A patch crowded with both acids and bases is a difficult surface to bind. Each charge that loses its water needs a partner, yet a side chain that attracts one residue may repel its neighbour. An antibody Fv faces this problem on the helices and loops of an AlpA family phage regulatory protein from Enterobacterales.

Target sequence: MDIGFTLPEVGLIREKTVLQYIAPVSRSTLWNWRKQGKFPAPCKMGDNTNGYRAKDLREWLAGLEVSGA

Starting Fv: VH: QVQLVQSGAEVKKPGSSVKVSCKASGGSFSTHNIHWVRQAPGQGLEWIGRINPVNGNTNYNQKFKGRATITADKSTSTAYMELSSLRSEDTAVYYCARATERSPYYFAYWGQGTLVTVSS VL: QIQLTQSPSSLSASVGDRVTITCSASSSGAYAYWYQQKPGKAPKAWIYYTDELASGVPSRFSGSGSGTDYTLTISSLQPEDFATYYCQQLYLGIVTFGGGTKVEIK

Predicted starting complex, target first:
Amino acid sequence: MDIGFTLPEVGLIREKTVLQYIAPVSRSTLWNWRKQGKFPAPCKMGDNTNGYRAKDLREWLAGLEVSGA
Amino acid sequence: QVQLVQSGAEVKKPGSSVKVSCKASGGSFSTHNIHWVRQAPGQGLEWIGRINPVNGNTNYNQKFKGRATITADKSTSTAYMELSSLRSEDTAVYYCARATERSPYYFAYWGQGTLVTVSS
Amino acid sequence: QIQLTQSPSSLSASVGDRVTITCSASSSGAYAYWYQQKPGKAPKAWIYYTDELASGVPSRFSGSGSGTDYTLTISSLQPEDFATYYCQQLYLGIVTFGGGTKVEIK
């Protein structure tokens, strides 16, 4: 059985986990997306540690468009 | 205290075009998608499309692809929706709506609506 | 792309009644969003992320659901609740609205 990451319905997701499983891009790309309004704003989880609300990530995924449609 | 103020009502003939404006104030214009939604008399809501004002990216309801053009001008905090080749069934109130920073598809703020009447 | 079917299209109810409105999607989305609209006015945001109330929305309103089936419930209908309610979903970047449910006084 392939047990991959499952995005929980609530809670915070660490930025490292977001970059690995949700938005597989560089950290600098994610930063640019946030400044452009293309990705949800984070919460601070601690010293220099960003977290993302699970509900915001779920909406972001539902908003992804089909390429070339 | 975000406010969206739309241009005034318009009467158009079939085959012409209309361009509706939506000026945003209060809060940041450039970090929030602007959506356009219409409502024909006595009917429900119909999504036309949206724009990301930062990069100009748009997405449209397939029904309006080829006829609707959504643009934004960051310097004036104004979004526009142009609908071409108008027909009588395009008579509707046209709304702009702004999402929140947290949720780009939750339409927290709505303009007052612009009645566009298409009659021959 | 997806179709949203709201039921009922209209209903008549008395002050104090429990009212339930349903929204069924042809494909599974992530969340439902709800809007209240009164005649001559723009819609107002009402419920987002299926079950979260917009600011200022009374607690007699609630939302629930998952997959393809979502509900809006008013536990005890008040005079100011007579309006049309629309559900919304997002699927693959496309926004779709339900046909609306008009709640009228009996």

All structures and outcomes here are computed predictions, and nothing has been measured. Binder residues carry HC (heavy chain) or LC (light chain), and residues without a prefix belong to the target. Numbering is sequential along each chain. Each mutant is one swap in the incumbent, the best design so far, and is compared with it.

## Mutant 1: HC N55D

HC N55D, in CDR-H2, is predicted to strengthen binding and is carried forward. The asparagine only grazes Gln36 and Lys38, whereas the aspartate lies against Lys38 and forms a salt bridge with it. Pairing this lysine with almost no change in side-chain size probably explains the gain. LC Ala30 also comes into contact with Arg58.

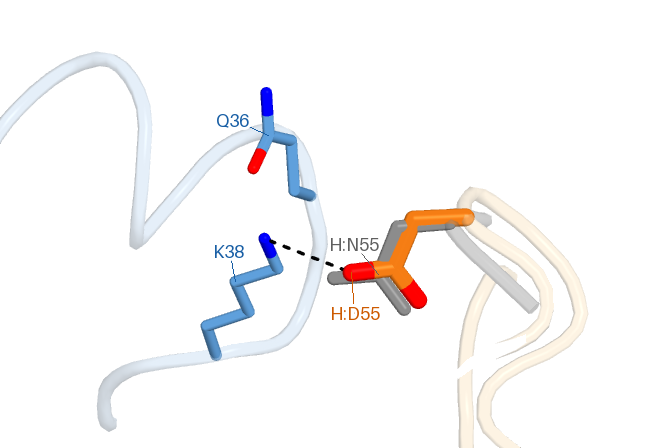
HC N55D near Gln36 and Lys38, with the old side chain in gray, the new one in orange and target residues in blue. These views use one predicted model apiece and draw its polar contacts as dashes; the text goes by what most predictions agree on, which may be fewer bonds.

## Mutant 2: LC L90V

Predicted affinity is lower with LC L90V in CDR-L3, so the incumbent stays. Leucine rests on Ala62 and Gly63 at the end of a target helix, but valine scarcely reaches them. These small residues seem to need a partner long enough to close the gap.

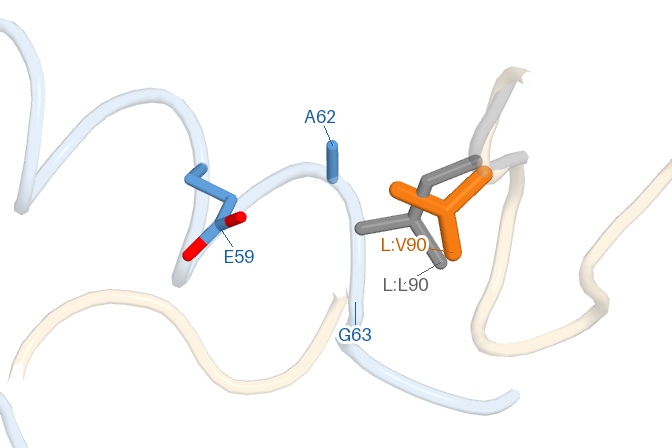
LC L90V with target Glu59, Ala62 and Gly63.

## Mutant 3: HC R102D

The CDR-H3 mutant HC R102D is far less likely to bind, by the model, and is dropped. Arginine forms a salt bridge with Asp56 and lies alongside Arg53 despite their like charges. The mutant cannot be placed reliably on the target, so its contacts are unknown, though repulsion from Asp56 is a plausible cause.

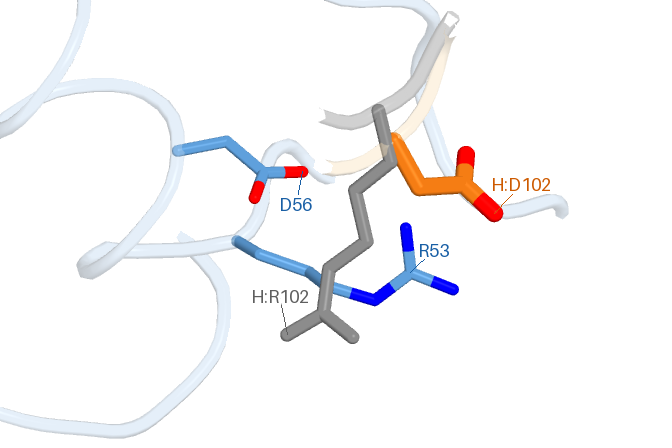
HC R102D laid onto the incumbent's pose, beside target Arg53 and Asp56.

## Mutant 4: LC E52I

LC E52I, in CDR-L2, is predicted to be harmless but no improvement, and is not kept. The glutamate's salt bridge to Lys55 gives way to a glancing contact. LC Asp51 also pairs with that lysine, which may make the loss tolerable.

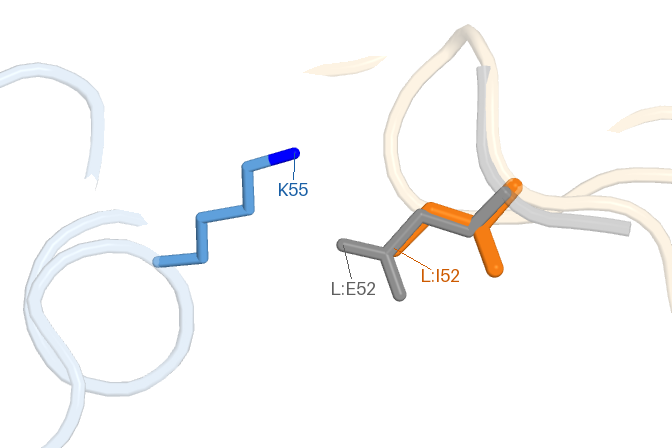
LC E52I next to target Lys55.

## Mutant 5: LC G93N

The swap LC G93N in CDR-L3 is predicted to weaken binding and is set aside. Asparagine keeps glycine's main-chain hydrogen bond with Ala62 and adds contact with Gly63 and Glu65. However, HC Asn59 loses its hold on Glu65, and HC Arg102 its packing against Arg53. The added side chain appears to crowd the existing fit.

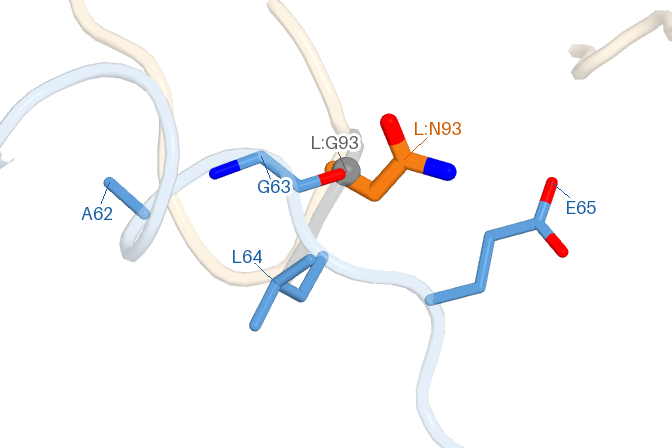
LC G93N along target Ala62, Gly63, Leu64 and Glu65.

## Mutant 6: LC L90P

With LC L90P, predicted affinity is much lower, and the leucine stays. Proline keeps no consistent contact with the target, giving up Ala62 and Gly63. Although CDR-H3 gains contacts around Ala41, HC Arg50 and HC Asn59 lose their bonds to Glu65. Proline's constrained backbone may reshape CDR-L3 and shift the wider interface.

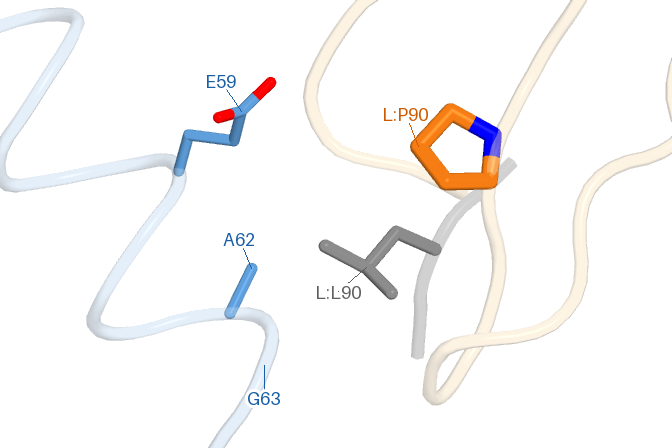
LC L90P opposite target Glu59, Ala62 and Gly63.

## Mutant 7: HC N52L

HC N52L, in CDR-H2, is predicted to be helpful and joins HC N55D in the incumbent. Asparagine's hydrogen bond to the Gln36 backbone is traded for leucine's packing against Lys38. HC Thr31 now meets Gln36, and HC Arg102 bonds to the Ala41 backbone while easing off Arg53. Lysine has a long hydrocarbon stem, and covering it may be worth more than the lost hydrogen bond.

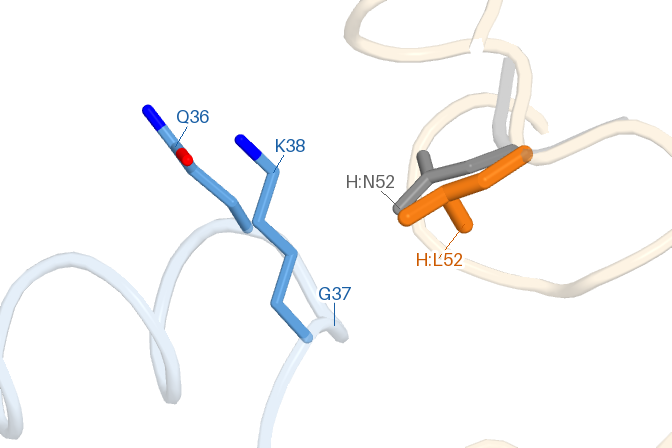
HC N52L beside target Gln36, Gly37 and Lys38.

## Mutant 8: LC E52D

Predicted affinity is essentially unchanged by LC E52D, and the incumbent stands. In this background the glutamate pairs with both Arg53 and Lys55, while the shorter aspartate reaches only Lys55. As with isoleucine, salt bridges from this position appear dispensable.

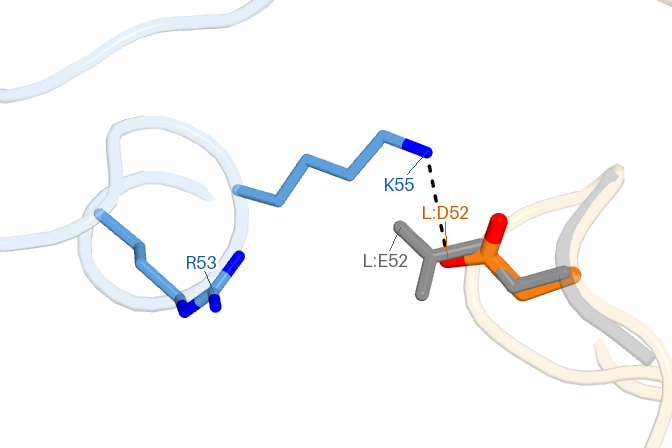
LC E52D with target Arg53 and Lys55.

## Mutant 9: HC A99G

The CDR-H3 mutant HC A99G is more likely to bind, by the model, and becomes the incumbent. Neither alanine nor glycine touches the target consistently. Nearby, HC Arg102 returns to Arg53 and gives up its bond to the Ala41 backbone. The contacts do not clearly explain the gain, though glycine's flexibility might let the loop settle more comfortably.

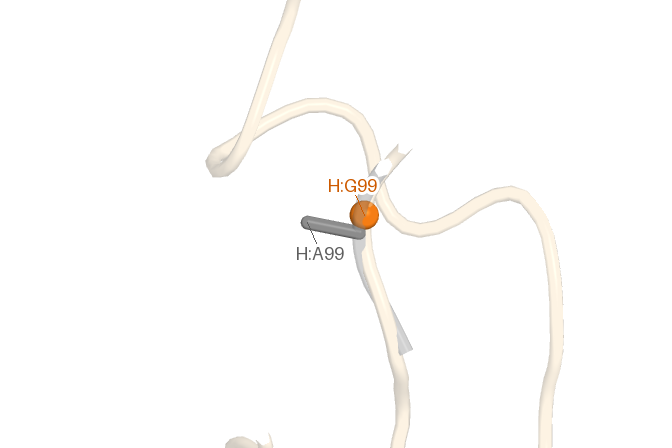
HC A99G, with no target residue near enough to be drawn.

## Mutant 10: HC R102T

HC R102T is predicted to be neutral and is not adopted. Threonine still touches Asp56 but loses both the salt bridge and the contact with Arg53, which now pairs with LC Glu52. Relief of repulsion may offset the lost bridge. This suggests that the earlier aspartate suffers more from its negative charge than from the absence of arginine.

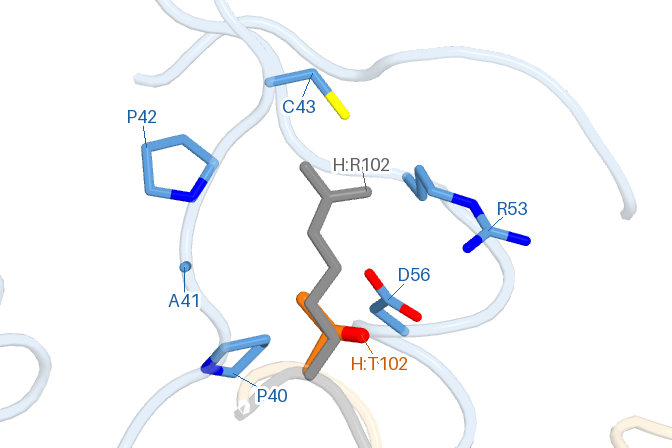
HC R102T among target Ala41, Arg53, Asp56 and their neighbours.

## Mutant 11: LC G93W

LC G93W is predicted to be very harmful, so glycine remains. The main-chain bond to Ala62 survives and the indole presses against Gly63 and Glu65, but Glu65 loses its salt bridge with HC Arg50 and its packing with HC Asn59. Like asparagine, tryptophan seems to displace this glutamate's partners, and its greater bulk fits the larger penalty.

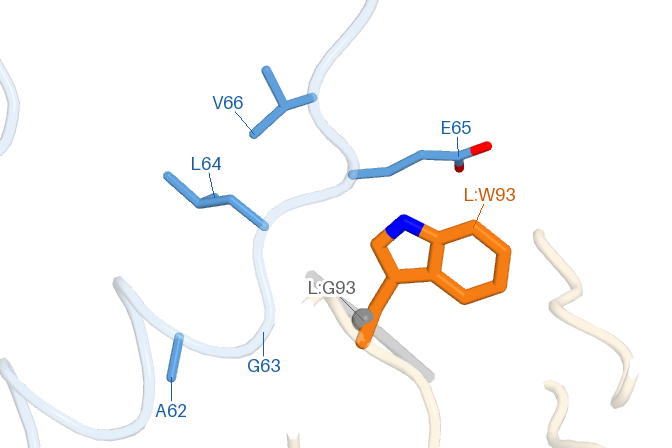
LC G93W against the target stretch from Ala62 to Val66.

## Mutant 12: HC S103R

HC S103R, in CDR-H3, leaves predicted affinity about level and is not retained. Serine's hydrogen bond to Glu59 disappears, the arginine sits near the similarly charged Arg53, and HC Tyr105 leaves Gly63. These changes look unfavourable and do not account for the tolerance.

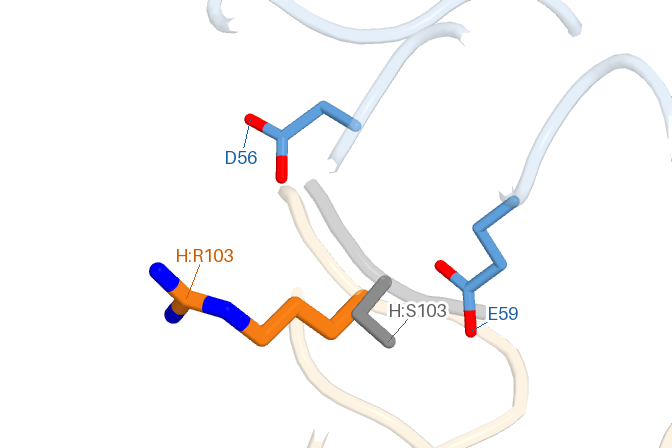
HC S103R near target Asp56 and Glu59.

## Mutant 13: HC S103Y

By the model, HC S103Y is about as likely to bind as the incumbent, which stays. Tyrosine gives up the bond to Glu59 and instead leans on Arg53 and hydrogen-bonds to it. LC Tyr33 and LC Leu90 gain packing against Glu59, while LC Asp51 loses its salt bridge to Lys55. Gains and losses may roughly cancel.

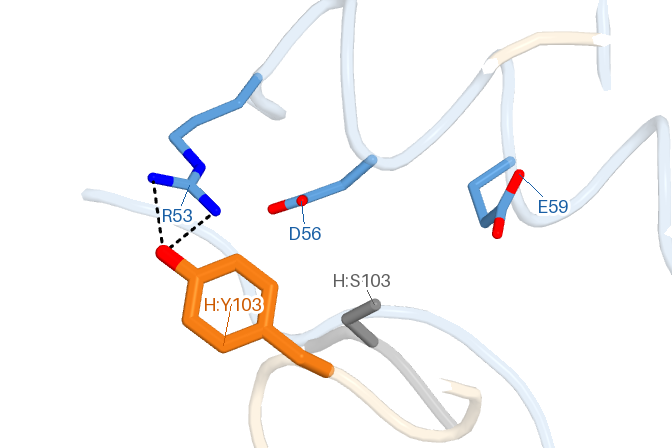
HC S103Y with target Arg53, Asp56 and Glu59.

## Mutant 14: HC N59Y

The CDR-H2 swap HC N59Y is predicted neither to strengthen nor to weaken binding, and is left out. Tyrosine stays against Glu65 without asparagine's hydrogen bond, and HC Lys65 gains a bond to the backbone of target Ala69. Contact with Glu65 may matter more here than that particular hydrogen bond.

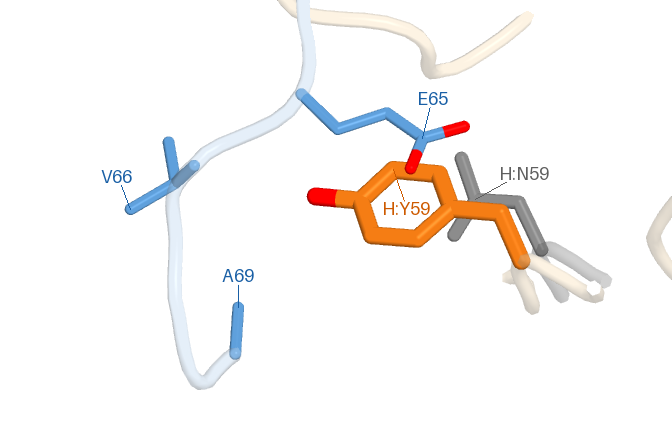
HC N59Y beside target Glu65, Val66 and Ala69.

## Mutant 15: HC E101A

HC E101A, in CDR-H3, makes little difference to predicted affinity and does not replace the incumbent. Glutamate rests against Ala41, whereas alanine only brushes Pro40 and Ala41. The acid has no salt bridge with the target to lose, which may be why trimming it costs so little.

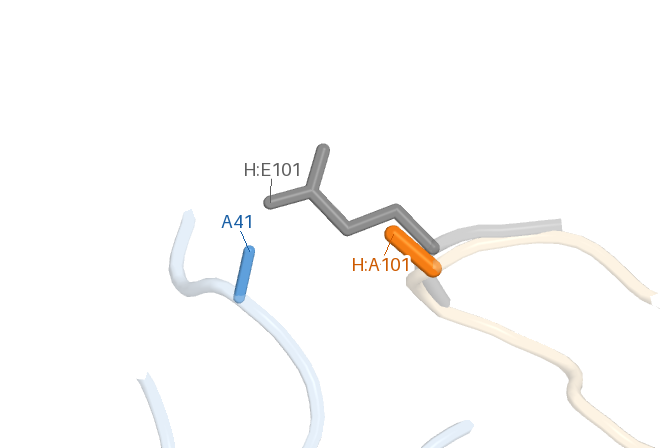
HC E101A next to target Ala41.

## The resulting design

The best design overall carries HC N52L, HC N55D and HC A99G, with the light chain unchanged. Its predicted affinity is much higher than that of the starting Fv, and its interface is modelled with moderate confidence.

Final Fv: VH: QVQLVQSGAEVKKPGSSVKVSCKASGGSFSTHNIHWVRQAPGQGLEWIGRILPVDGNTNYNQKFKGRATITADKSTSTAYMELSSLRSEDTAVYYCARGTERSPYYFAYWGQGTLVTVSS VL: QIQLTQSPSSLSASVGDRVTITCSASSSGAYAYWYQQKPGKAPKAWIYYTDELASGVPSRFSGSGSGTDYTLTISSLQPEDFATYYCQQLYLGIVTFGGGTKVEIK

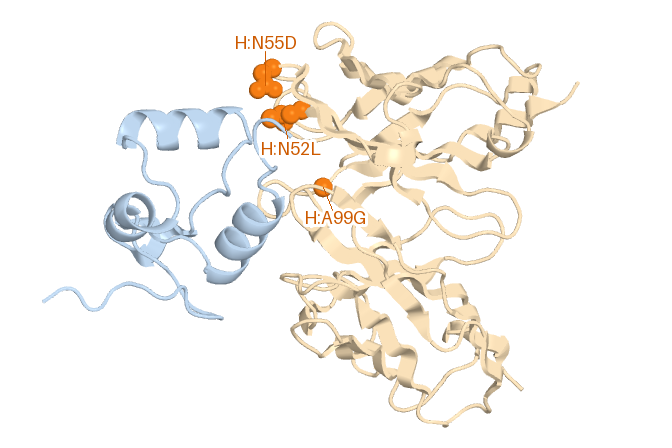
The whole final complex, with the target in pale blue, the binder in pale orange and side chains that differ from the start as orange spheres.

## What this target wants

The predictions favour meeting both parts of Lys38, with an acid at HC 55 for its charge and a leucine at HC 52, presumably for its stem. At Ala62 and Gly63, they favour the reach of LC Leu90 and the small size of LC Gly93, which appears to leave Glu65 available to HC Arg50 and HC Asn59. Glycine is also preferred to alanine at HC 99, apparently indirectly. LC Tyr31, LC Tyr33, LC Tyr49 and HC Tyr105 line the helix around Glu59, although no swap tests them.

The model tolerates the alternatives tried at LC 52, HC 59, HC 101 and HC 103, and accepts either arginine or threonine at HC 102. It disfavours aspartate at HC 102 facing Asp56, valine or proline at LC 90, and added bulk at LC 93.